The target is KaiB, a circadian clock protein, here from an Anaerolineae bacterium. Its site comprises an exposed strand, a neighbouring helix and nearby loops.

Target sequence: MSMNEPYRSETNYILRLFVAGDERNSYLAKINLKHICDNYLNGRHQLEVIDVLENVEAAVRNHVLVTPMLVLVAPRPEVTIIGNLSNTQRVLDALRLNG

The binder is a nanobody, starting from this sequence: QVQLVESGGGLVQAGGSLRLSCAASGRTSNLNDVGWFRQAQGKEREFVATIRLRRGKTYYTNSVKGRFTISRDDATNTVYLQMNSLKPEDTAIYYCAANSWYYSSPPTHEWDYNYWGQGTQVTVSS

Here is the predicted structure of the unmutated complex.
């Protein structure tokens, strides 16, 4: 194993996605986030997908008024992204993954 | 990372039973859910059943409730689908699937799953 193969500075990302059942934008957000995680965060993320229709207390605690809503919990600072995550570059920018 | 291998498919007469197995290997300690999907010729892949590994709670699509049972053996990292009272409309390729993401609701869509087996054919003759 070469010490020149770094996971150098790669950070573990903690993400929380709030969705509303099978609502179309919630479904699209899951698909789009899967693509982002697979292509940019493979092996270095944890994702919690919370359905607010099944967990009202989590929605209230997190002040979730609009779904879908993605929260970058770590690394700080915390970021919130509203919508179906269809603009990949906008999501990457918000997660600080492009540089 | 995680490999899934299905077995137990075959040809059976209507009213019969089969047990499918899904053997998981690799980094299986990170898995949260294991489920089964099926795809009949010319149709979209559909959810059949899932088991939440933490508490063992199970969920089924309506057309298989009371006939199919999903279960697990943690010692062998194997998940089973017992299929009883089989009907011709159960004919399909059955896929095992697993995920490492945490879902607060049962994950019933194919995009909820990260890992997939190659599938095993189940054919139910009338």
């Amino acid at each position: 194993m070469s010490m020149n193969e770094p996971y150098r500075s790669e950070t573990n990302y903690i993400l929380r996605l709030f969705v509303a059942g099978d609502e179309r934008n919630s479904y699209l957000a899951k698909i789009n986030l899967k693509h982002i995680c697979d292509n940019y965060l493979n092996g270095r993320h944890q994702l919690e997908v919370i359905d607010v229709l099944e967990n009202v207390e989590a929605a209230v605690r997190n002040h979730v008024l609009v779904t879908p809503m993605l929260v970058l919990v770590a690394p700080r600072p915390e970021v919130t992204i509203i919508g179906n995550l269809s603009n990949t570059q906008r999501v990457l920018d918000a997660l600080r993954l492009n540089g | 990372q995680v490999q899934l291998v299905e077995s137990g498919g075959g040809l059976v007469q209507a009213g019969g039973s089969l047990r499918l197995s899904c053997a998981a290997s690799g980094r299986t300690s990170n898995l949260n859910d294991v489920g089964w999907f099926r795809q009949a010729q010319g149709k979209e892949r559909e959810f059949v059943a899932t088991i939440r590994l933490r508490r063992g709670k199970t969920y089924y699509t309506n057309s298989v409730k009371g006939r199919f049972t999903i279960s697990r053996d943690d010692a062998t990292n194997t998940v089973y689908l017992q299929m009883n009272s089989l009907k011709p409309e159960d004919t399909a390729i059955y896929y095992c699937a697993a995920n490492s993401w945490y879902y607060s609701s049962p994950p019933t869509h194919e995009w909820d799953y990260n890992y997939w087996g190659q599938g095993t054919q189940v054919t139910v003759s009338s």

Numbering is sequential along each chain, not an antibody scheme. The binder's CDR3 loop pairs with the target strand at Leu47 and Val49 and reaches the helix around Lys30. All structures and binding effects here are a model's predictions, not measurements. Mutations are always in the binder, and in CDR3 unless noted.

## Positions 101, 105 and 112

Binder Trp101 lies against target Lys34, Cys37 and Leu47 and hydrogen-bonds to His45. Ser105 hydrogen-bonds to target Asp51, and Asp112 forms a salt bridge with Lys30. Does mutating tryptophan 101 to tyrosine, serine 105 to threonine and aspartate 112 to glutamate strengthen or weaken the complex?

It is predicted to weaken it, leaving no reliable pose. Even conservative substitutions may upset a close fit, though none can be singled out.

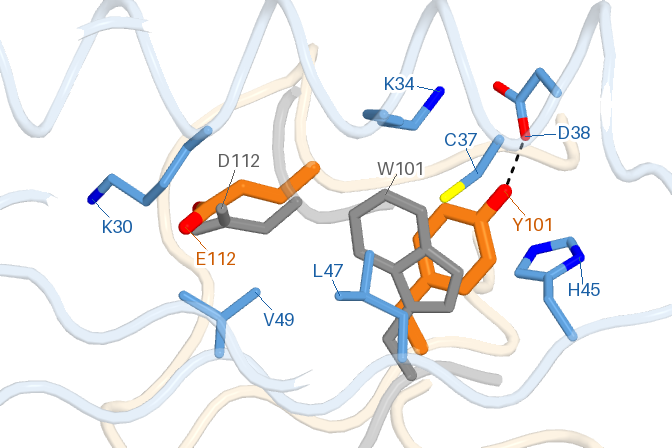
Tryptophan 101 to tyrosine and aspartate 112 to glutamate near target Lys30, Lys34 and His45, with old side chains gray, new ones orange and target residues blue. Only one of the repeated predictions is pictured each time, with dashes for its possible hydrogen bonds; the text goes by what most predictions agree on, which may be fewer bonds.

## Positions 103, 104, 109 and 111

Binder Tyr103 and Ser104 lie along target Val49 and Ile50, His109 hydrogen-bonds to Asp22, and Trp111 covers Tyr27 and Ile31. Does the nanobody stick better with tyrosine 103 to leucine, serine 104 to tryptophan, histidine 109 to serine and tryptophan 111 to glutamate?

No, predicted binding is far worse, and the placement is uncertain. Changing so much of the interface obscures the cause.

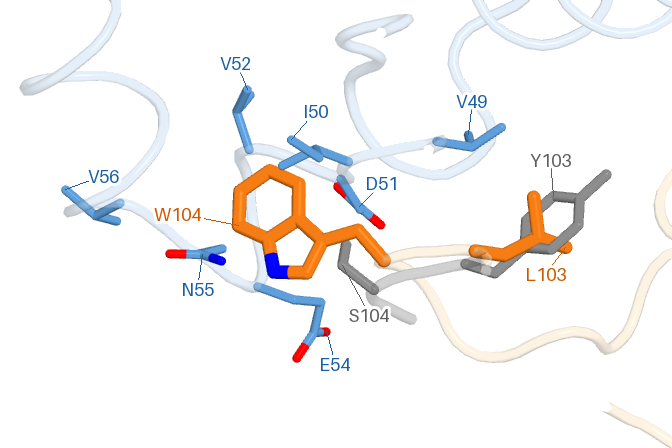
Serine 104 to tryptophan and tyrosine 103 to leucine, overlaid on the earlier pose near target Val49 and Ile50.

## Position 104

Binder Ser104 pairs its backbone with target Val49, touches Ile50 and hydrogen-bonds to Asp51's backbone. True or false: serine 104 to isoleucine loosens binding?

True, the predicted loss is large, with no dependable pose. Isoleucine lacks serine's hydroxyl and is bulkier, which the loop in its present form may not accommodate.

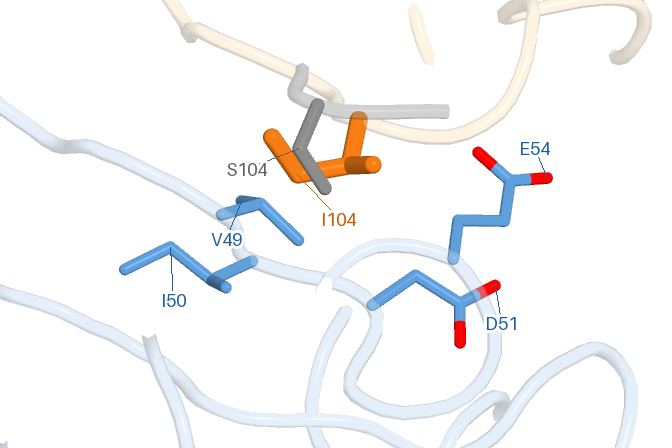
Serine 104 to isoleucine beside target Val49, Ile50 and Asp51.

## Position 105

Binder Ser105 rests on target Asp51 and hydrogen-bonds to it. Does serine 105 to proline strengthen or weaken the complex?

It strengthens the modelled complex, giving a new best design so far. The pose shifts: Pro105 meets target Glu54, binder Ser104 now pairs backbone to backbone with Asp51, and Trp101 reaches Val49, although Trp111 leaves Ile31. Proline restricts the backbone, plausibly holding the loop in a shape that extends the strand pairing.

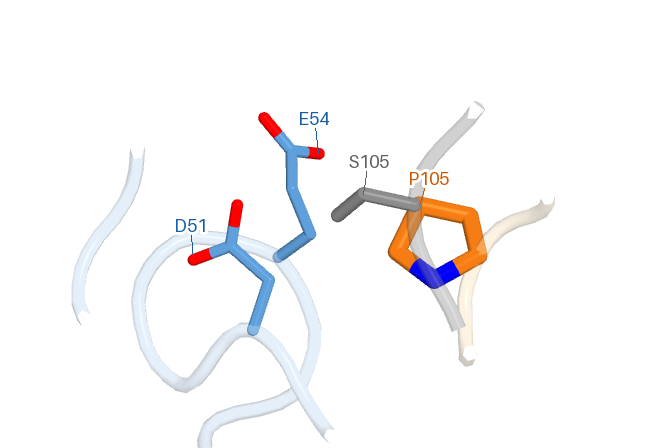
Serine 105 to proline beside target Asp51 and Glu54.

## Positions 29 and 53 to 55

These binder positions, in CDR1 and CDR2, have no lasting contact with KaiB. Do serine 29 to isoleucine, leucine 53 to serine, arginine 54 to histidine and arginine 55 to glycine improve binding?

No, predicted binding stays roughly where it was. The replacements make no stable contact either, which probably explains the indifference.

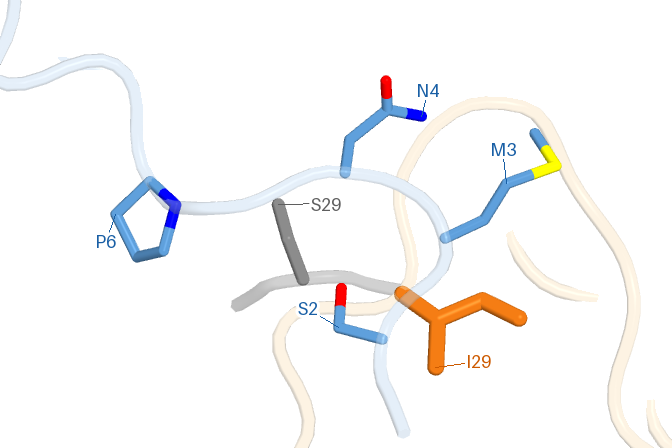
Serine 29 to isoleucine with target Ser2, Met3, Asn4 and Pro6.

## Positions 29 to 31 and 112

Binder residues 29 to 31, in CDR1, stay off the interface, while Asp112 bridges to target Lys30. True or false: serine 29 to valine, asparagine 30 to threonine, leucine 31 to isoleucine and aspartate 112 to asparagine together loosen binding?

True, predicted binding falls sharply and no clear pose emerges. Neutral asparagine cannot form the salt bridge, a likely cost, though the CDR1 mutations may contribute.

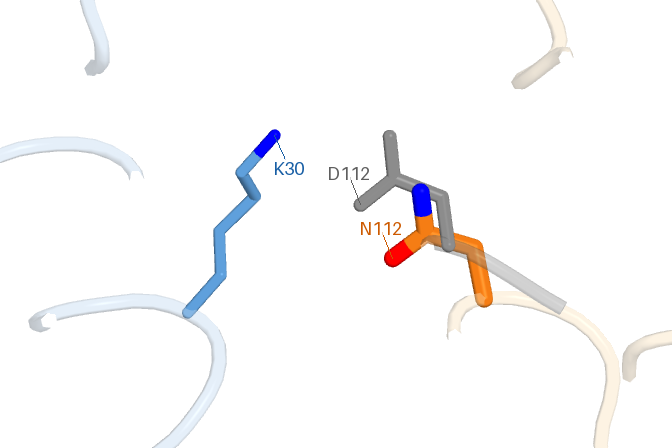
Aspartate 112 to asparagine beside target Lys30.

## Positions 53, 101 and 103

Binder Leu53, in CDR2, has no stable contact. Trp101 nestles among target Leu33, Lys34, Cys37, Leu47 and Val49, and Tyr103 also touches Val49. Do leucine 53 to phenylalanine, tryptophan 101 to lysine and tyrosine 103 to methionine strengthen or weaken the complex?

They weaken it greatly in the model, which finds no convincing pose. One suspect is lysine, which replaces a broad ring with a charge in a largely hydrophobic patch.

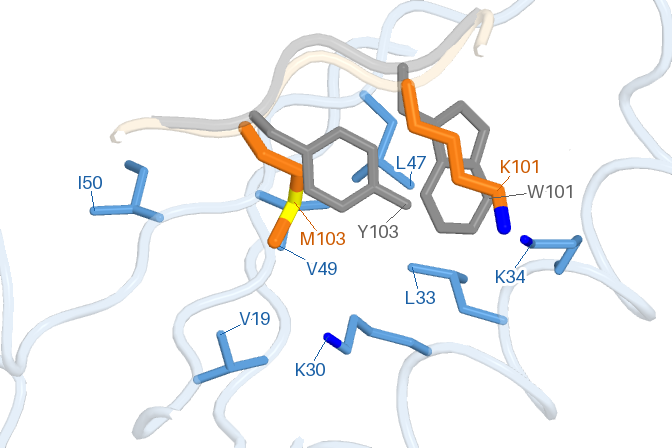
Tryptophan 101 to lysine and tyrosine 103 to methionine, overlaid on the earlier pose near target Lys34, Leu47 and Val49.

## Positions 100, 102, 104 and 111

Binder Ser100 has no stable contact, Tyr102 and Ser104 pair with the strand and touch target Glu48 and Ile50 respectively, and Trp111 rests on Tyr27. Does the nanobody stick better with serine 100 to isoleucine, tyrosine 102 to arginine, serine 104 to isoleucine and tryptophan 111 to glutamate?

Yes, predicted binding improves, and all four are carried forward. In a shifted pose, Arg102 forms a salt bridge with target Glu48, and Ile104 lies against Glu48 and Ile50. Glu111 bridges to Lys30, touches Tyr27 and Ile31, and makes a backbone hydrogen bond to Lys34. Ile100 stays off the interface.

Complementary charges probably help. Isoleucine 104, harmful alone earlier, now fits, perhaps because Pro105 or the accompanying mutations reposition the loop.

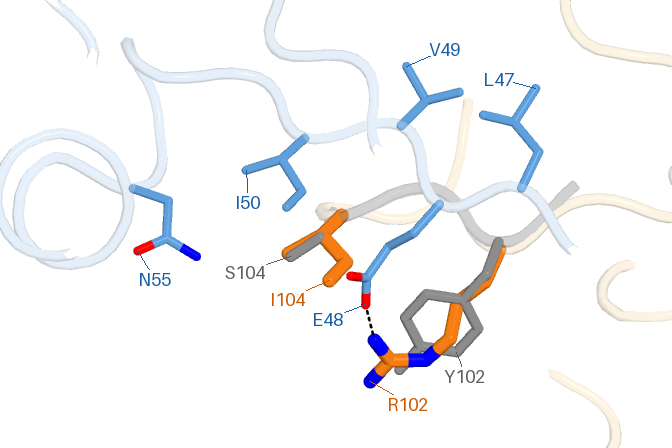
Serine 104 to isoleucine and tyrosine 102 to arginine beside target Glu48, Val49 and Ile50.

## Positions 102, 104, 105 and 111

Binder Arg102 and Glu111 bridge to target Glu48 and Lys30, while Ile104 touches Ile50 and Pro105 touches Glu54. True or false: arginine 102 to tyrosine, isoleucine 104 to serine, proline 105 to threonine and glutamate 111 to tryptophan loosen binding?

True, the design is expected to bind less tightly. Thr105 touches target Asp51 and Glu54, but those salt bridges vanish, as does position 104's backbone pairing with Asp51. These losses probably share responsibility.

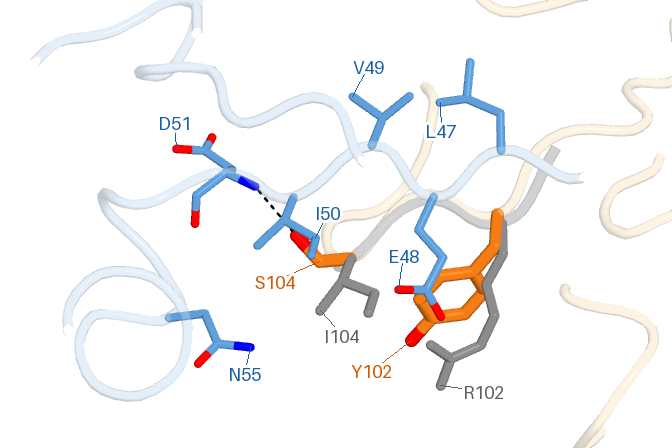
Isoleucine 104 to serine and arginine 102 to tyrosine beside target Glu48, Ile50 and Asp51.

## Positions 102, 103 and 113

Binder Arg102 bridges to target Glu48, Tyr103 rests on Val49, and Tyr113 grazes Lys34. Do arginine 102 to leucine, tyrosine 103 to tryptophan and tyrosine 113 to histidine strengthen or weaken the complex?

They weaken the predicted complex considerably. Leu102 keeps the backbone pairing but cannot form a salt bridge, and His113 still only grazes Lys34. Trp103 reaches target Lys30, while binder Glu111 loses Lys30, Tyr27 and Ile31, so the larger ring may be displacing it.

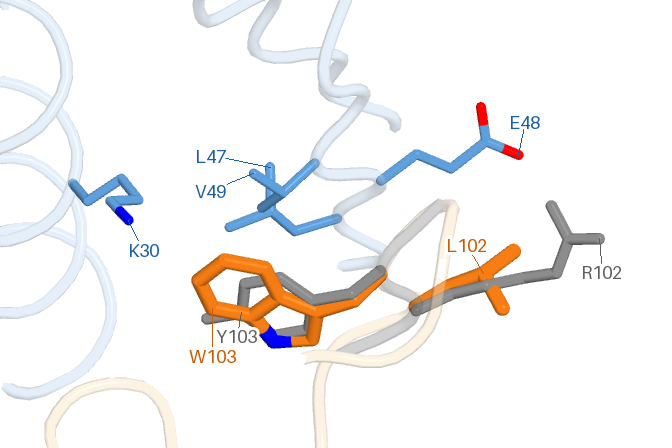
Arginine 102 to leucine and tyrosine 103 to tryptophan near target Lys30, Glu48 and Val49.

## Positions 112 to 114

Binder Asp112 bridges to target Lys30, while Tyr113 and Asn114 only brush Lys34. Do aspartate 112 to glutamine, tyrosine 113 to serine and asparagine 114 to serine improve binding?

No, predicted binding is much worse, without a trustworthy pose. Losing aspartate's charge is again a plausible, though unisolated, cause.

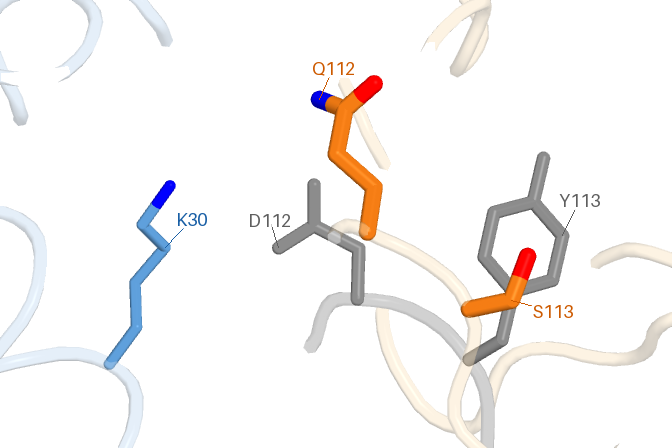
Aspartate 112 to glutamine and tyrosine 113 to serine, with target Lys30.

## Positions 103 to 105

These binder residues run along target Val49, Ile50 and Glu54. True or false: tyrosine 103 to glycine, isoleucine 104 to phenylalanine and proline 105 to leucine loosen binding?

True, by a wide predicted margin, and the pose is unresolved. Adding glycine and removing proline both free the backbone, which may undermine strand pairing.

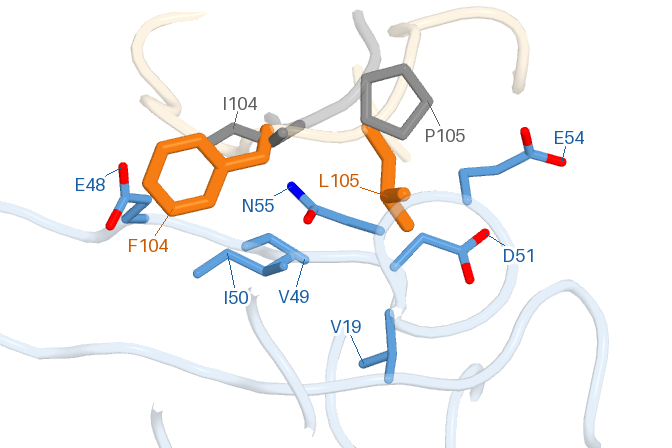
Isoleucine 104 to phenylalanine and proline 105 to leucine, overlaid on the earlier pose near target Ile50 and Glu54.

## Positions 104, 105 and 113

Binder Ile104 touches target Glu48 and Ile50, Pro105 meets Glu54, and Tyr113 skims Lys34. Do isoleucine 104 to valine, proline 105 to leucine and tyrosine 113 to lysine strengthen or weaken the complex?

They weaken it markedly in the prediction, with no settled pose. Losing proline's rigidity may matter again, and the new lysine could repel target Lys34.

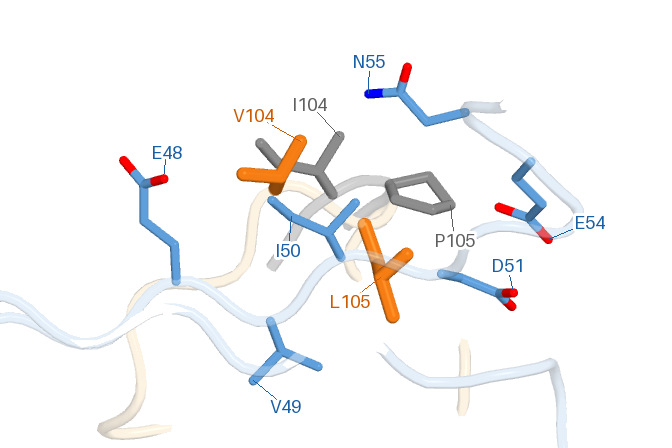
Isoleucine 104 to valine and proline 105 to leucine near target Glu48, Ile50 and Glu54.

## Position 109

Binder His109 hydrogen-bonds to target Asp22. Does histidine 109 to arginine make the nanobody stick better?

No, predicted binding hardly changes, so histidine stays. Arginine touches target Gly21 and forms a salt bridge with Asp22, but also approaches the positive Lys30. Attraction and repulsion may roughly cancel.

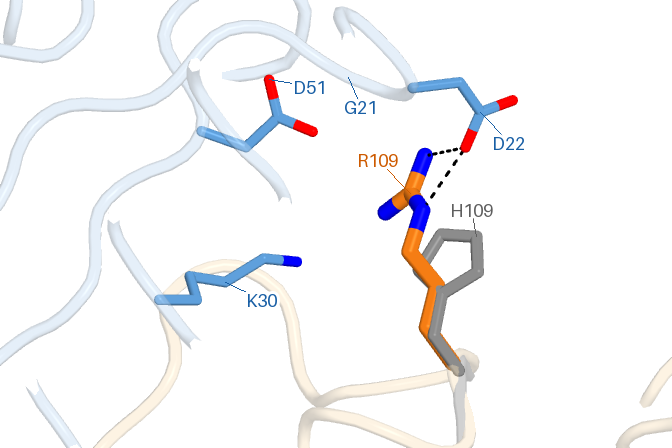
Histidine 109 to arginine among target Gly21, Asp22, Lys30 and Asp51.

## Positions 54, 102, 104 and 109

Binder Arg54, in CDR2, is off the interface, while Arg102, Ile104 and His109 contact target Glu48, Ile50 and Asp22 respectively. True or false: arginine 54 to serine, arginine 102 to leucine, isoleucine 104 to threonine and histidine 109 to lysine loosen binding?

True, predicted binding is far weaker. Lys109 bridges to Asp22 and the backbone pairing survives, but position 102 loses its salt bridge and 104 its packing. Binder Glu111 also loses its bridge to Lys30, and Trp101 its hydrogen bond to His45. Strand pairing alone seems insufficient.

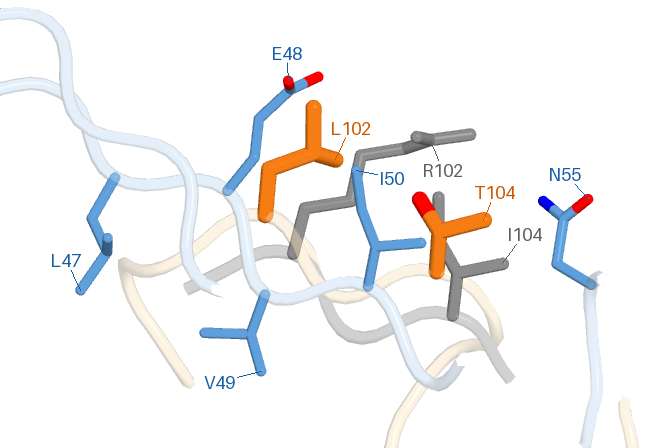
Isoleucine 104 to threonine and arginine 102 to leucine beside target Glu48 and Ile50.

## Positions 99, 109 and 113

Binder Asn99 has no stable contact, His109 hydrogen-bonds to target Asp22, and Tyr113 grazes Lys34. Do asparagine 99 to alanine, histidine 109 to arginine and tyrosine 113 to glutamine strengthen or weaken the complex?

They are predicted to strengthen it, and all three are kept. Arg109 now bridges to target Asp51 as well as Asp22, though still near Lys30. Gln113 makes a backbone hydrogen bond to Lys34, and binder Trp101 regains Leu33 and Val49. Since arginine alone changed little, Gln113 or the non-contacting Ala99 probably contributes, perhaps by adjusting the loop.

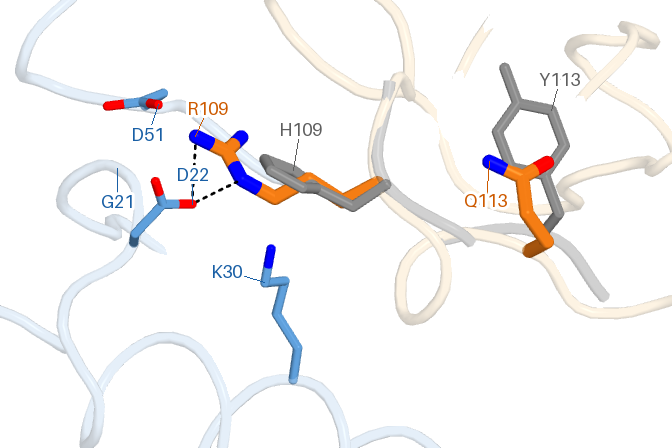
Histidine 109 to arginine and tyrosine 113 to glutamine, with target Asp22, Lys30 and Asp51.

## Positions 102, 109 and 112

Binder Arg102 bridges to target Glu48, Arg109 to Asp22 and Asp51, and Asp112 to Lys30. Do arginine 102 to threonine, arginine 109 to lysine and aspartate 112 to tyrosine improve binding?

No, predicted binding is far worse and the pose is in doubt. Removing the charges facing Glu48 and Lys30 is a likely reason.

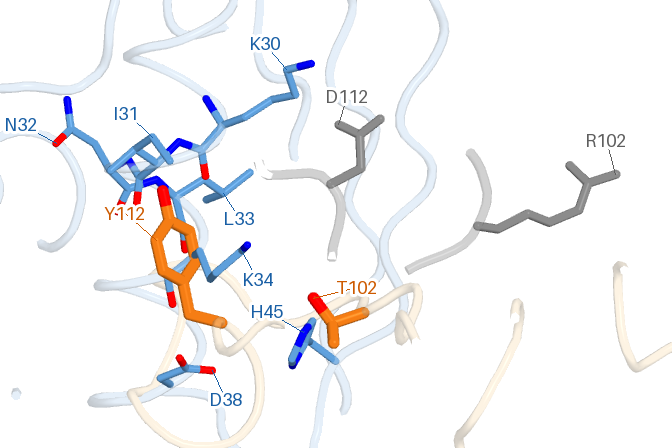
Arginine 102 to threonine and aspartate 112 to tyrosine, overlaid on the earlier pose with target Lys30, Lys34 and His45.

## What KaiB asks of a binder

The best design overall carries Ala99, Ile100, Arg102, Ile104, Pro105, Arg109, Glu111 and Gln113. It has a confidently modelled interface and is predicted to bind far better than the starting nanobody.

Its sequence: QVQLVESGGGLVQAGGSLRLSCAASGRTSNLNDVGWFRQAQGKEREFVATIRLRRGKTYYTNSVKGRFTISRDDATNTVYLQMNSLKPEDTAIYYCAAAIWRYIPPPTREEDQNYWGQGTQVTVSS

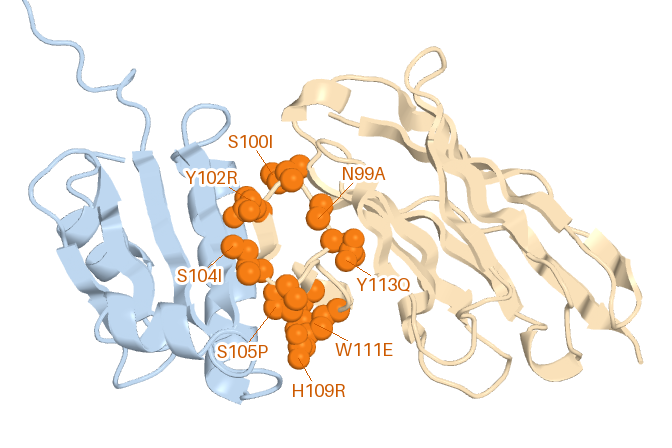
The final complex, with the target pale blue, the binder pale orange and side chains that differ from the start as orange spheres.

The predictions favor a CDR3 whose positions 102 and 104 pair with the backbone of target Leu47, Val49 and Asp51, with proline at 105 apparently steadying it. They favor tryptophan at 101 between helix and strand, tyrosine at 103 against Val49 and, in this reshaped loop, isoleucine at 104 against Ile50.

Around that core they favor matched charges: arginine at 102 for target Glu48, arginine at 109 for Asp22 and Asp51, and glutamate at 111 and aspartate at 112 for Lys30, with glutamine at 113 near Lys34. Most of these preferences come from combined mutations, so individual credit is uncertain.

Designs that replace Trp101, Tyr103, Pro105, Arg102 or Asp112 all fare worse in the predictions, making those changes the ones to avoid. Mutating CDR1 and CDR2 brings no predicted gain in the combinations tried.